Q: What surface of the target does this binder cover?

A: The target is a putative pre-16S rRNA nuclease from Pseudomonadota. The 80-residue minibinder covers a largely hydrophobic patch of strands and flanking helices, along with a loop near the target's N-terminus.

Q: Here is the target: MPEALPKNIITLLGFDFGLKKIGVAVGKTVTGIASPLQRLDARDGAPQWGSIQQLIAEWQPQLLVVGYPLHMDGSEQEITKAAKRFGNRLAGRFQLPVVWVDERLSSYEAEQYLFGSKKNAQNDKLNLDSISAKLIIEQWLNEYLK

And the starting binder: FYRGVRRFLRQAIAAGERAARLVSGELRRRLEEALAEGRRLMRRLEALEDDDDPDMDLVARSVRTAMRLFALRNRAAEAQ

In silico complex, binder last:
């Protein structure tokens, strides 16, 4: 038997950018599953960069994913520009690849998941921003794994 | 800005090249196809100056190609 090489496991951090709150999730290519993390506070789009540095040190991601919020017709919003700048600053500060994911379908799916389900007192306790970040990562991973 | 994506893609190309030498058939063909795309994307990335205005589509394609190379390399390792 040839020796098995270790699989290349890629860890991702995903961000659902907001001017006051930023949802965060972590995912791995080996499982295709992302887990929401505690959201971050932001001041008018300026996150606490030290908190992000700590997440990067802890998880050692190789790829960062940022939600790219658009109007349903595909046009940009003011927050779209702020999300783009946030991703640019991530790439510059940490020198990691950053990709943007179109949130129109995943945001719709998140709302359908949460409001279409009759439960979910437990899901209400989870930060919706970090649930959105989880779905953004899983959307990216699903396309990658196909 | 492009330093991270260039490093990531460079690592993926190296992994894919090693894997392609170890396999044959359809898997090798897929590796060679992804390597060709990766090399084209790397030439584009290397021609750019690091700046604050990224070509988001080029970055996304480069990352997807890199991840495809890593996935094909993993399949090659399993086939051995």

How should I read the outcomes?

A: The structures are computed, and every effect on binding is a prediction drawn from them, not a measurement. Each candidate is compared with the parent sequence, the best design so far.

Q: Binder loop residue P54 rests against target N88. Would P54L improve our hit?

A: Yes, it is a predicted improvement and is kept. L54 meets target K84 and W100, so a longer hydrophobic side chain probably reaches surface that proline cannot.

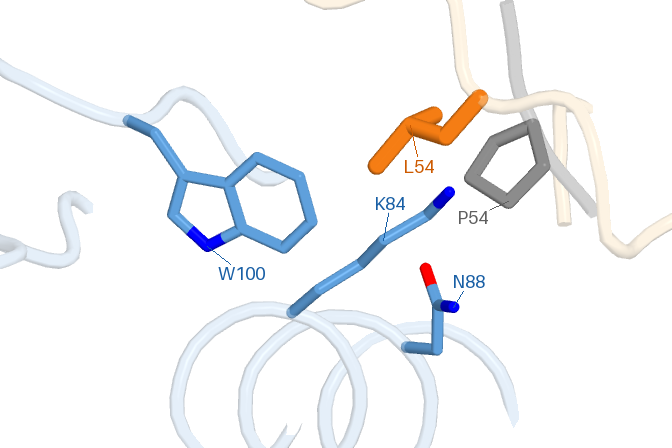
P54L beside target K84, N88 and W100, with the old side chain gray, the new one orange and the target blue. Dashes in these pictures mark polar contacts in a single prediction; the text follows the consensus of the predictions, so the two can differ.

Q: Binder Q80 grazes target L5. True or false: Q80M and the parent sequence should bind about equally?

A: False; predicted binding is far worse. The candidate has no reliable placement on the target, and so slight an original contact doesn't explain why.

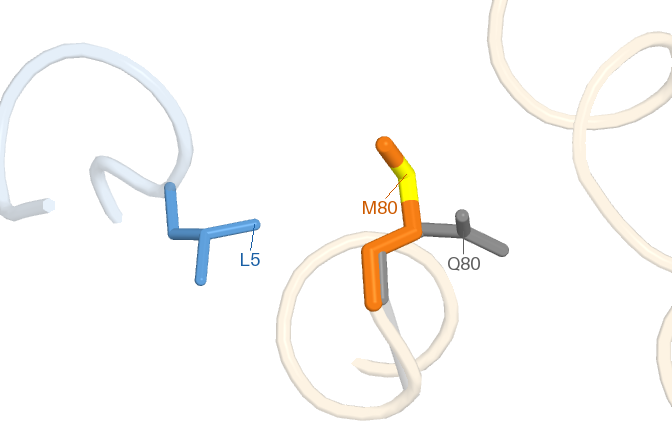
Q80M near target L5, overlaid on the earlier pose.

Q: V59, in binder helix 3, skims target V98 and V99. Does V59T bind more tightly?

A: Yes, it is predicted to, and it carries forward. T59 skims the same residues, leaving the gain unexplained.

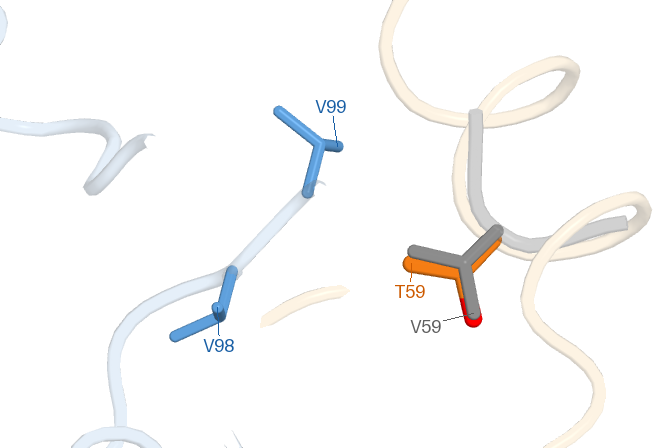
V59T beside target V98 and V99.

Q: I can only afford improvements. Binder M67 lies against target W140, while binder R64 brushes W140 and binder R73 brushes target K7 and N8. Does R64W/M67L/R73W qualify?

A: It doesn't; computed binding drops sharply. W64 meets target W140 and Y144, L67 meets target I10 and Y144, and W73 meets target L5 and P6, hydrogen-bonding to the P6 backbone. Added hydrophobic contact is evidently not enough, though no single replacement can be blamed.

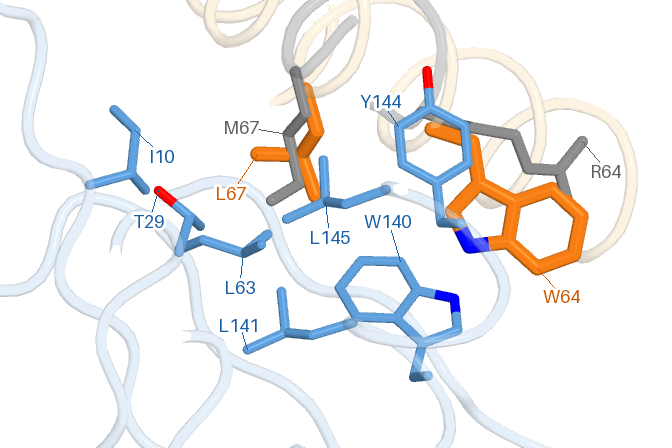
M67L and R64W among target I10, T29, L63, W140, L141, Y144 and L145.

Q: Binder A60 sits against target W140, and binder R64 and R73 have those same light contacts. Is A60S/R64M/R73F stronger or weaker?

A: Weaker, by prediction. S60 only grazes target V99, M64 meets target Y144, F73 meets target L5 and N8, and binder M67 gains target I10. Losing contact with W140, or losing the arginines' charge, may contribute.

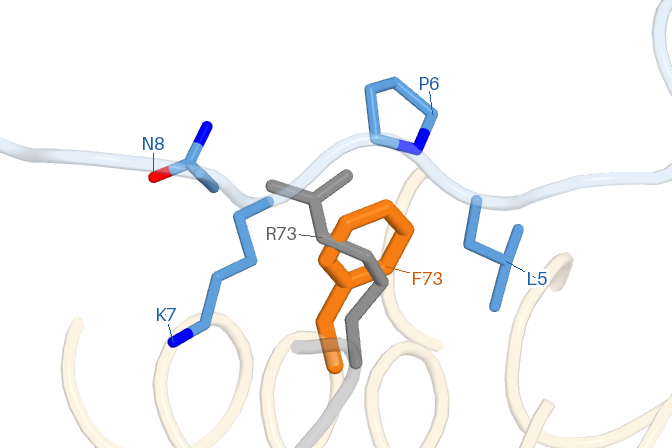
R73F beside target L5, P6, K7 and N8.

Q: V5, in binder helix 1, touches target P97. Would switching to V5L be an improvement?

A: No, a large predicted setback. The leucine keeps P97 and binder M67 gains target I10, but binder R3 loses its hydrogen bond to target Q95. The extra bulk may shift helix 1 in this particular sequence.

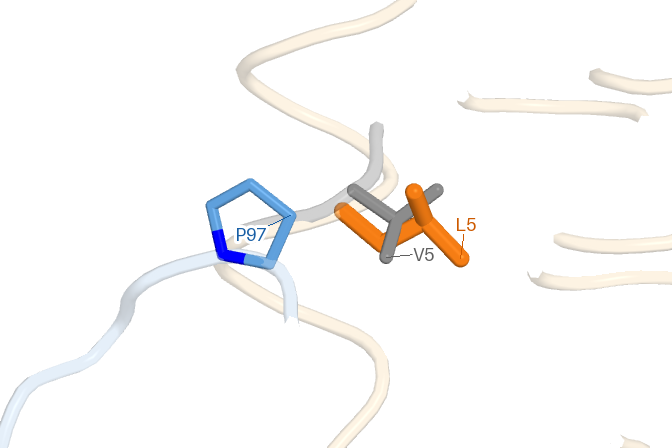
V5L beside target P97.

Q: Binder F8 rests on target P97, R64 brushes target W140, and R68 brushes target Y144 and K146. True or false: F8T/R64I/R68N binds about like the parent sequence?

A: False; it is modelled as far worse, with no dependable bound arrangement. Removing the aromatic ring from P97 is a plausible cause, but the replacements aren't separated.

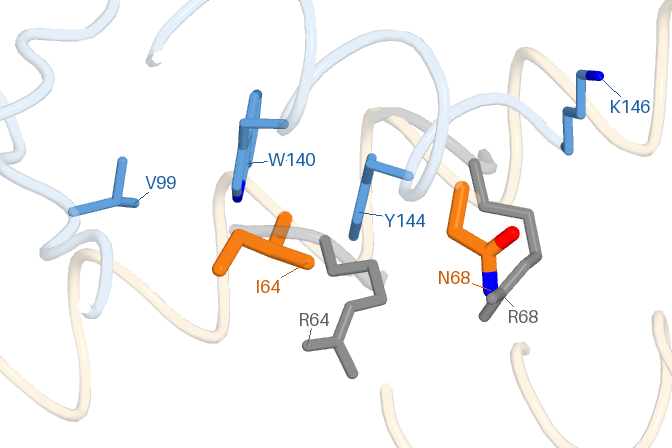
R64I and R68N near target V99, W140, Y144 and K146.

Q: Binder N74 hydrogen-bonds to the backbone of target N8. Does N74L tighten binding?

A: No; expected binding is much weaker, and the candidate cannot be placed with confidence. Leucine's side chain cannot hydrogen-bond, and this loop probably prefers a polar partner.

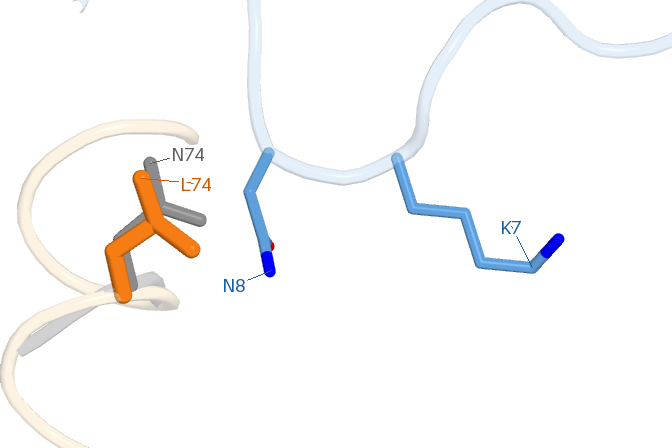
N74L near target K7 and N8, overlaid on the earlier pose.

Q: Binder F1 now grazes target N88 and A91, V5 touches target P97, and V63 nestles against target L63, V99 and W140. Does F1G/V5L/V63A earn a place in my budget?

A: It does; predicted binding rises greatly, making this the parent sequence. G1 skims target A91 and G92, binder L5 keeps P97, and A63 keeps W140. Binder F8 gains target Q62, binder D53 meets target N88, and the binder's L54 backbone hydrogen-bonds to N88, although binder R3 loses its bond to target Q95. Since V5L alone fares badly, the smaller residues at 1 and 63, singly or together, may let the binder settle differently.

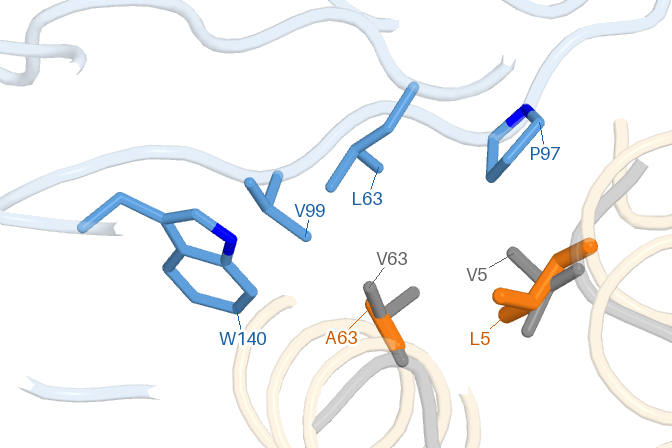
V63A and V5L with target L63, P97, V99 and W140.

Q: Binder A77, late in helix 3, touches target L5. Is A77M a stronger binder or a weaker one?

A: Neither; it is predicted to be equivalent, so A77 stays. Methionine only grazes target L5, suggesting its length finds nothing to fill.

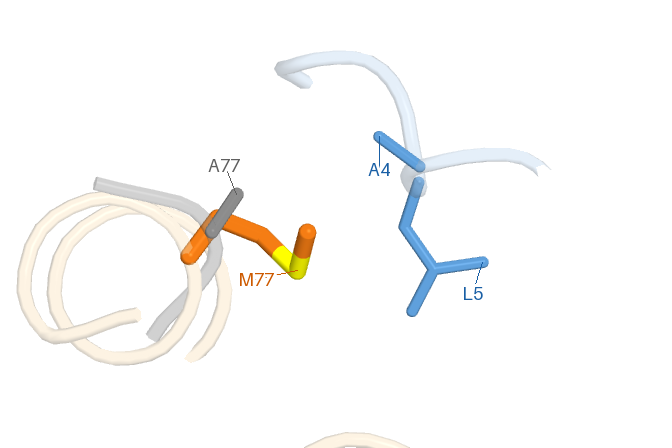
A77M beside target A4 and L5.

Q: Binder A60 now lightly touches target V99 and W140. Would A60D improve the hit?

A: No, it is a lateral move in the predictions and isn't kept. D60 hydrogen-bonds to W140, perhaps just repaying the cost of taking a charge out of water.

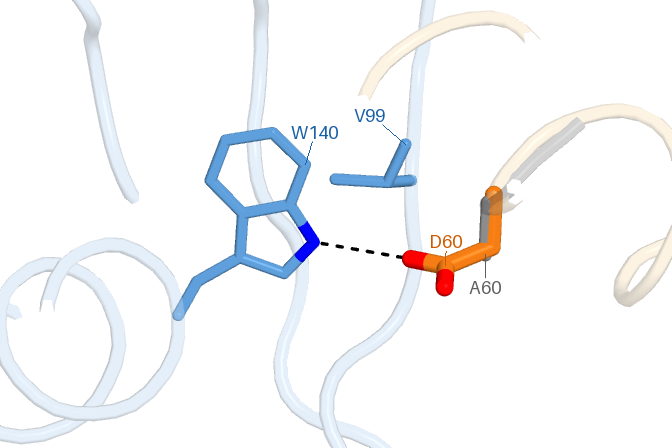
A60D beside target V99 and W140.

Q: Binder F8 lies against target I10, Q62 and P97. True or false: F8K leaves binding about the same?

A: False; computed binding is far worse, with no trustworthy placement. A flexible, charged lysine probably cannot substitute for a ring on this mostly nonpolar patch.

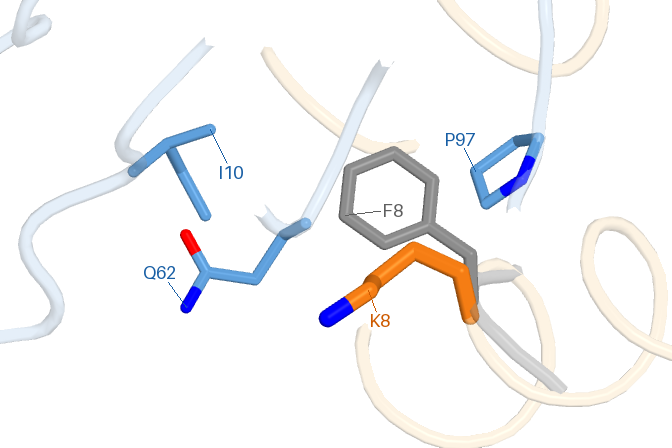
F8K near target I10, Q62 and P97, overlaid on the earlier pose.

Q: Binder L5 contacts target P97. Does L5M bind more tightly?

A: No, predicted binding is essentially unchanged, and leucine stays. M5 keeps P97, while binder A63 gains target L63. Either hydrophobic side chain seems adequate in this background.

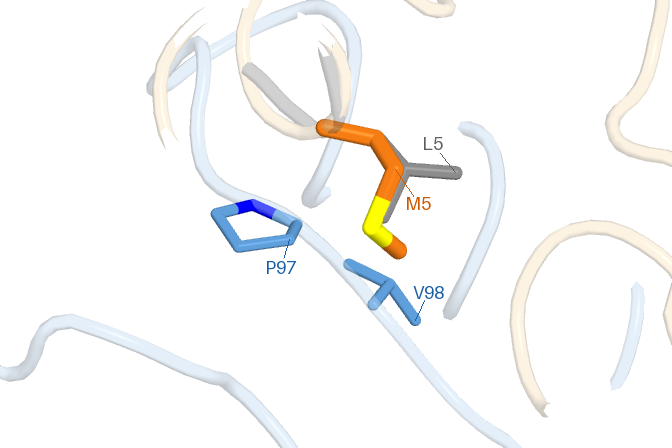
L5M beside target P97 and V98.

Q: Binder A71, in helix 3, sits against target Y144. Is A71K worth paying for?

A: It isn't; expected binding is flat. K71 hydrogen-bonds to the backbone of target K146, but binder R73 loses its packing against target L5, so the effects may cancel.

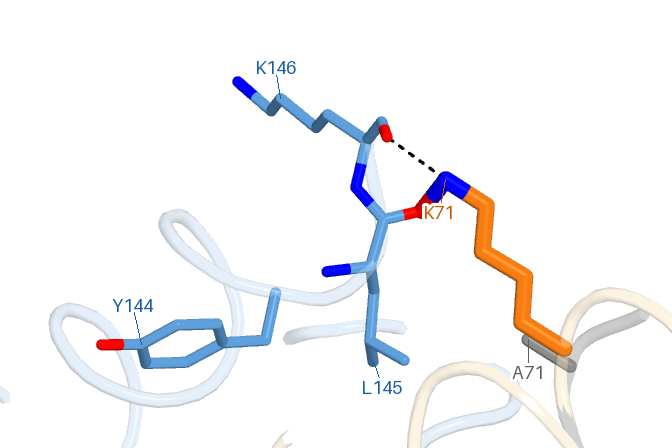
A71K beside target Y144, L145 and K146.

Q: Binder R3, in helix 1, leans on target Q95. Is R3K stronger or weaker?

A: Neither, as modelled, so R3 remains. Lysine only brushes Q95, suggesting that this packing contributes little.

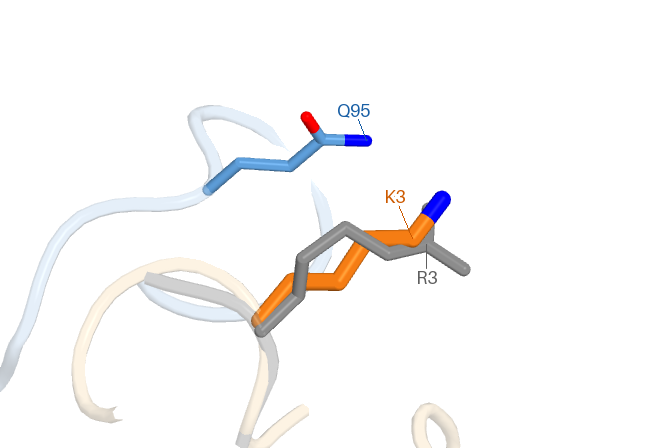
R3K beside target Q95.

Q: Binder D53 touches target N88. Binder R73 contacts target L5 and P6, and binder N74 contacts target K7 and N8, with hydrogen bonds to the P6 and N8 backbones respectively. Would D53E/R73N/N74H be an upgrade?

A: No, the predicted change is lateral, and the parent sequence stands. E53 keeps N88, H74 keeps K7, and N73 hydrogen-bonds to both the P6 backbone and N8. That may compensate for the bond lost at position 74.

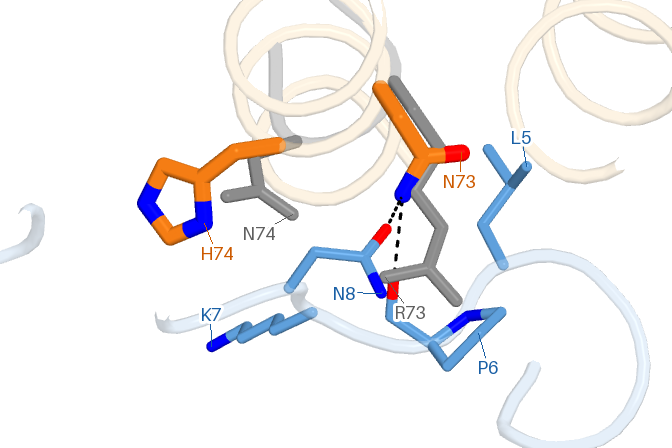
R73N and N74H beside target L5, P6, K7 and N8.

Q: Binder loop residue D53 still rests on target N88. True or false: D53F binds about as well as the parent sequence?

A: True, by prediction, and it isn't adopted. F53 keeps N88, and binder L54 also settles against it. The charge at 53 appears dispensable.

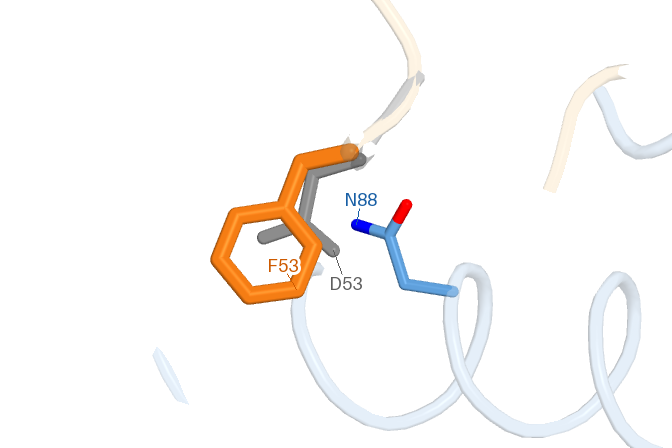
D53F beside target N88.

Q: Which design comes out best overall?

A: The one carrying F1G/V5L/P54L/V59T/V63A, which has a confidently modelled interface and is predicted to bind far better than the start.

Its sequence is: GYRGLRRFLRQAIAAGERAARLVSGELRRRLEEALAEGRRLMRRLEALEDDDDLDMDLTARSARTAMRLFALRNRAAEAQ

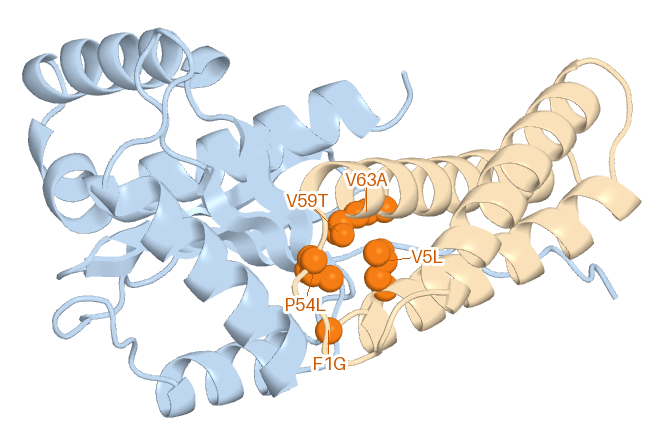
The final complex, with the target pale blue, the binder pale orange and side chains that differ from the start as orange spheres.

Q: So what does this target want from a binder?

A: The predictions favor a well-fitted hydrophobic center with polar edges. In helix 1, they favor aromatic F8 against target I10, Q62 and P97, with a nonpolar neighbor at position 5. Leucine or methionine suits that position when the small G1 and A63 accompany it. Binder L54 and M56 cover target W100, threonine is preferred over valine at 59, and binder A63, R64, M67 and A71 cover target W140 and Y144. At binder positions 73 and 74, the predictions favor polar side chains that can hydrogen-bond to the target's N-terminal loop. Binder positions 3, 53, 60, 71 and 77 show some tolerance.

They disfavor lysine at 8, leucine at 74, methionine at 80, V5L alone, and the combinations that make R64 hydrophobic, although that position is never changed by itself. Extra bulk or an added hydrogen bond does not reliably raise predicted affinity.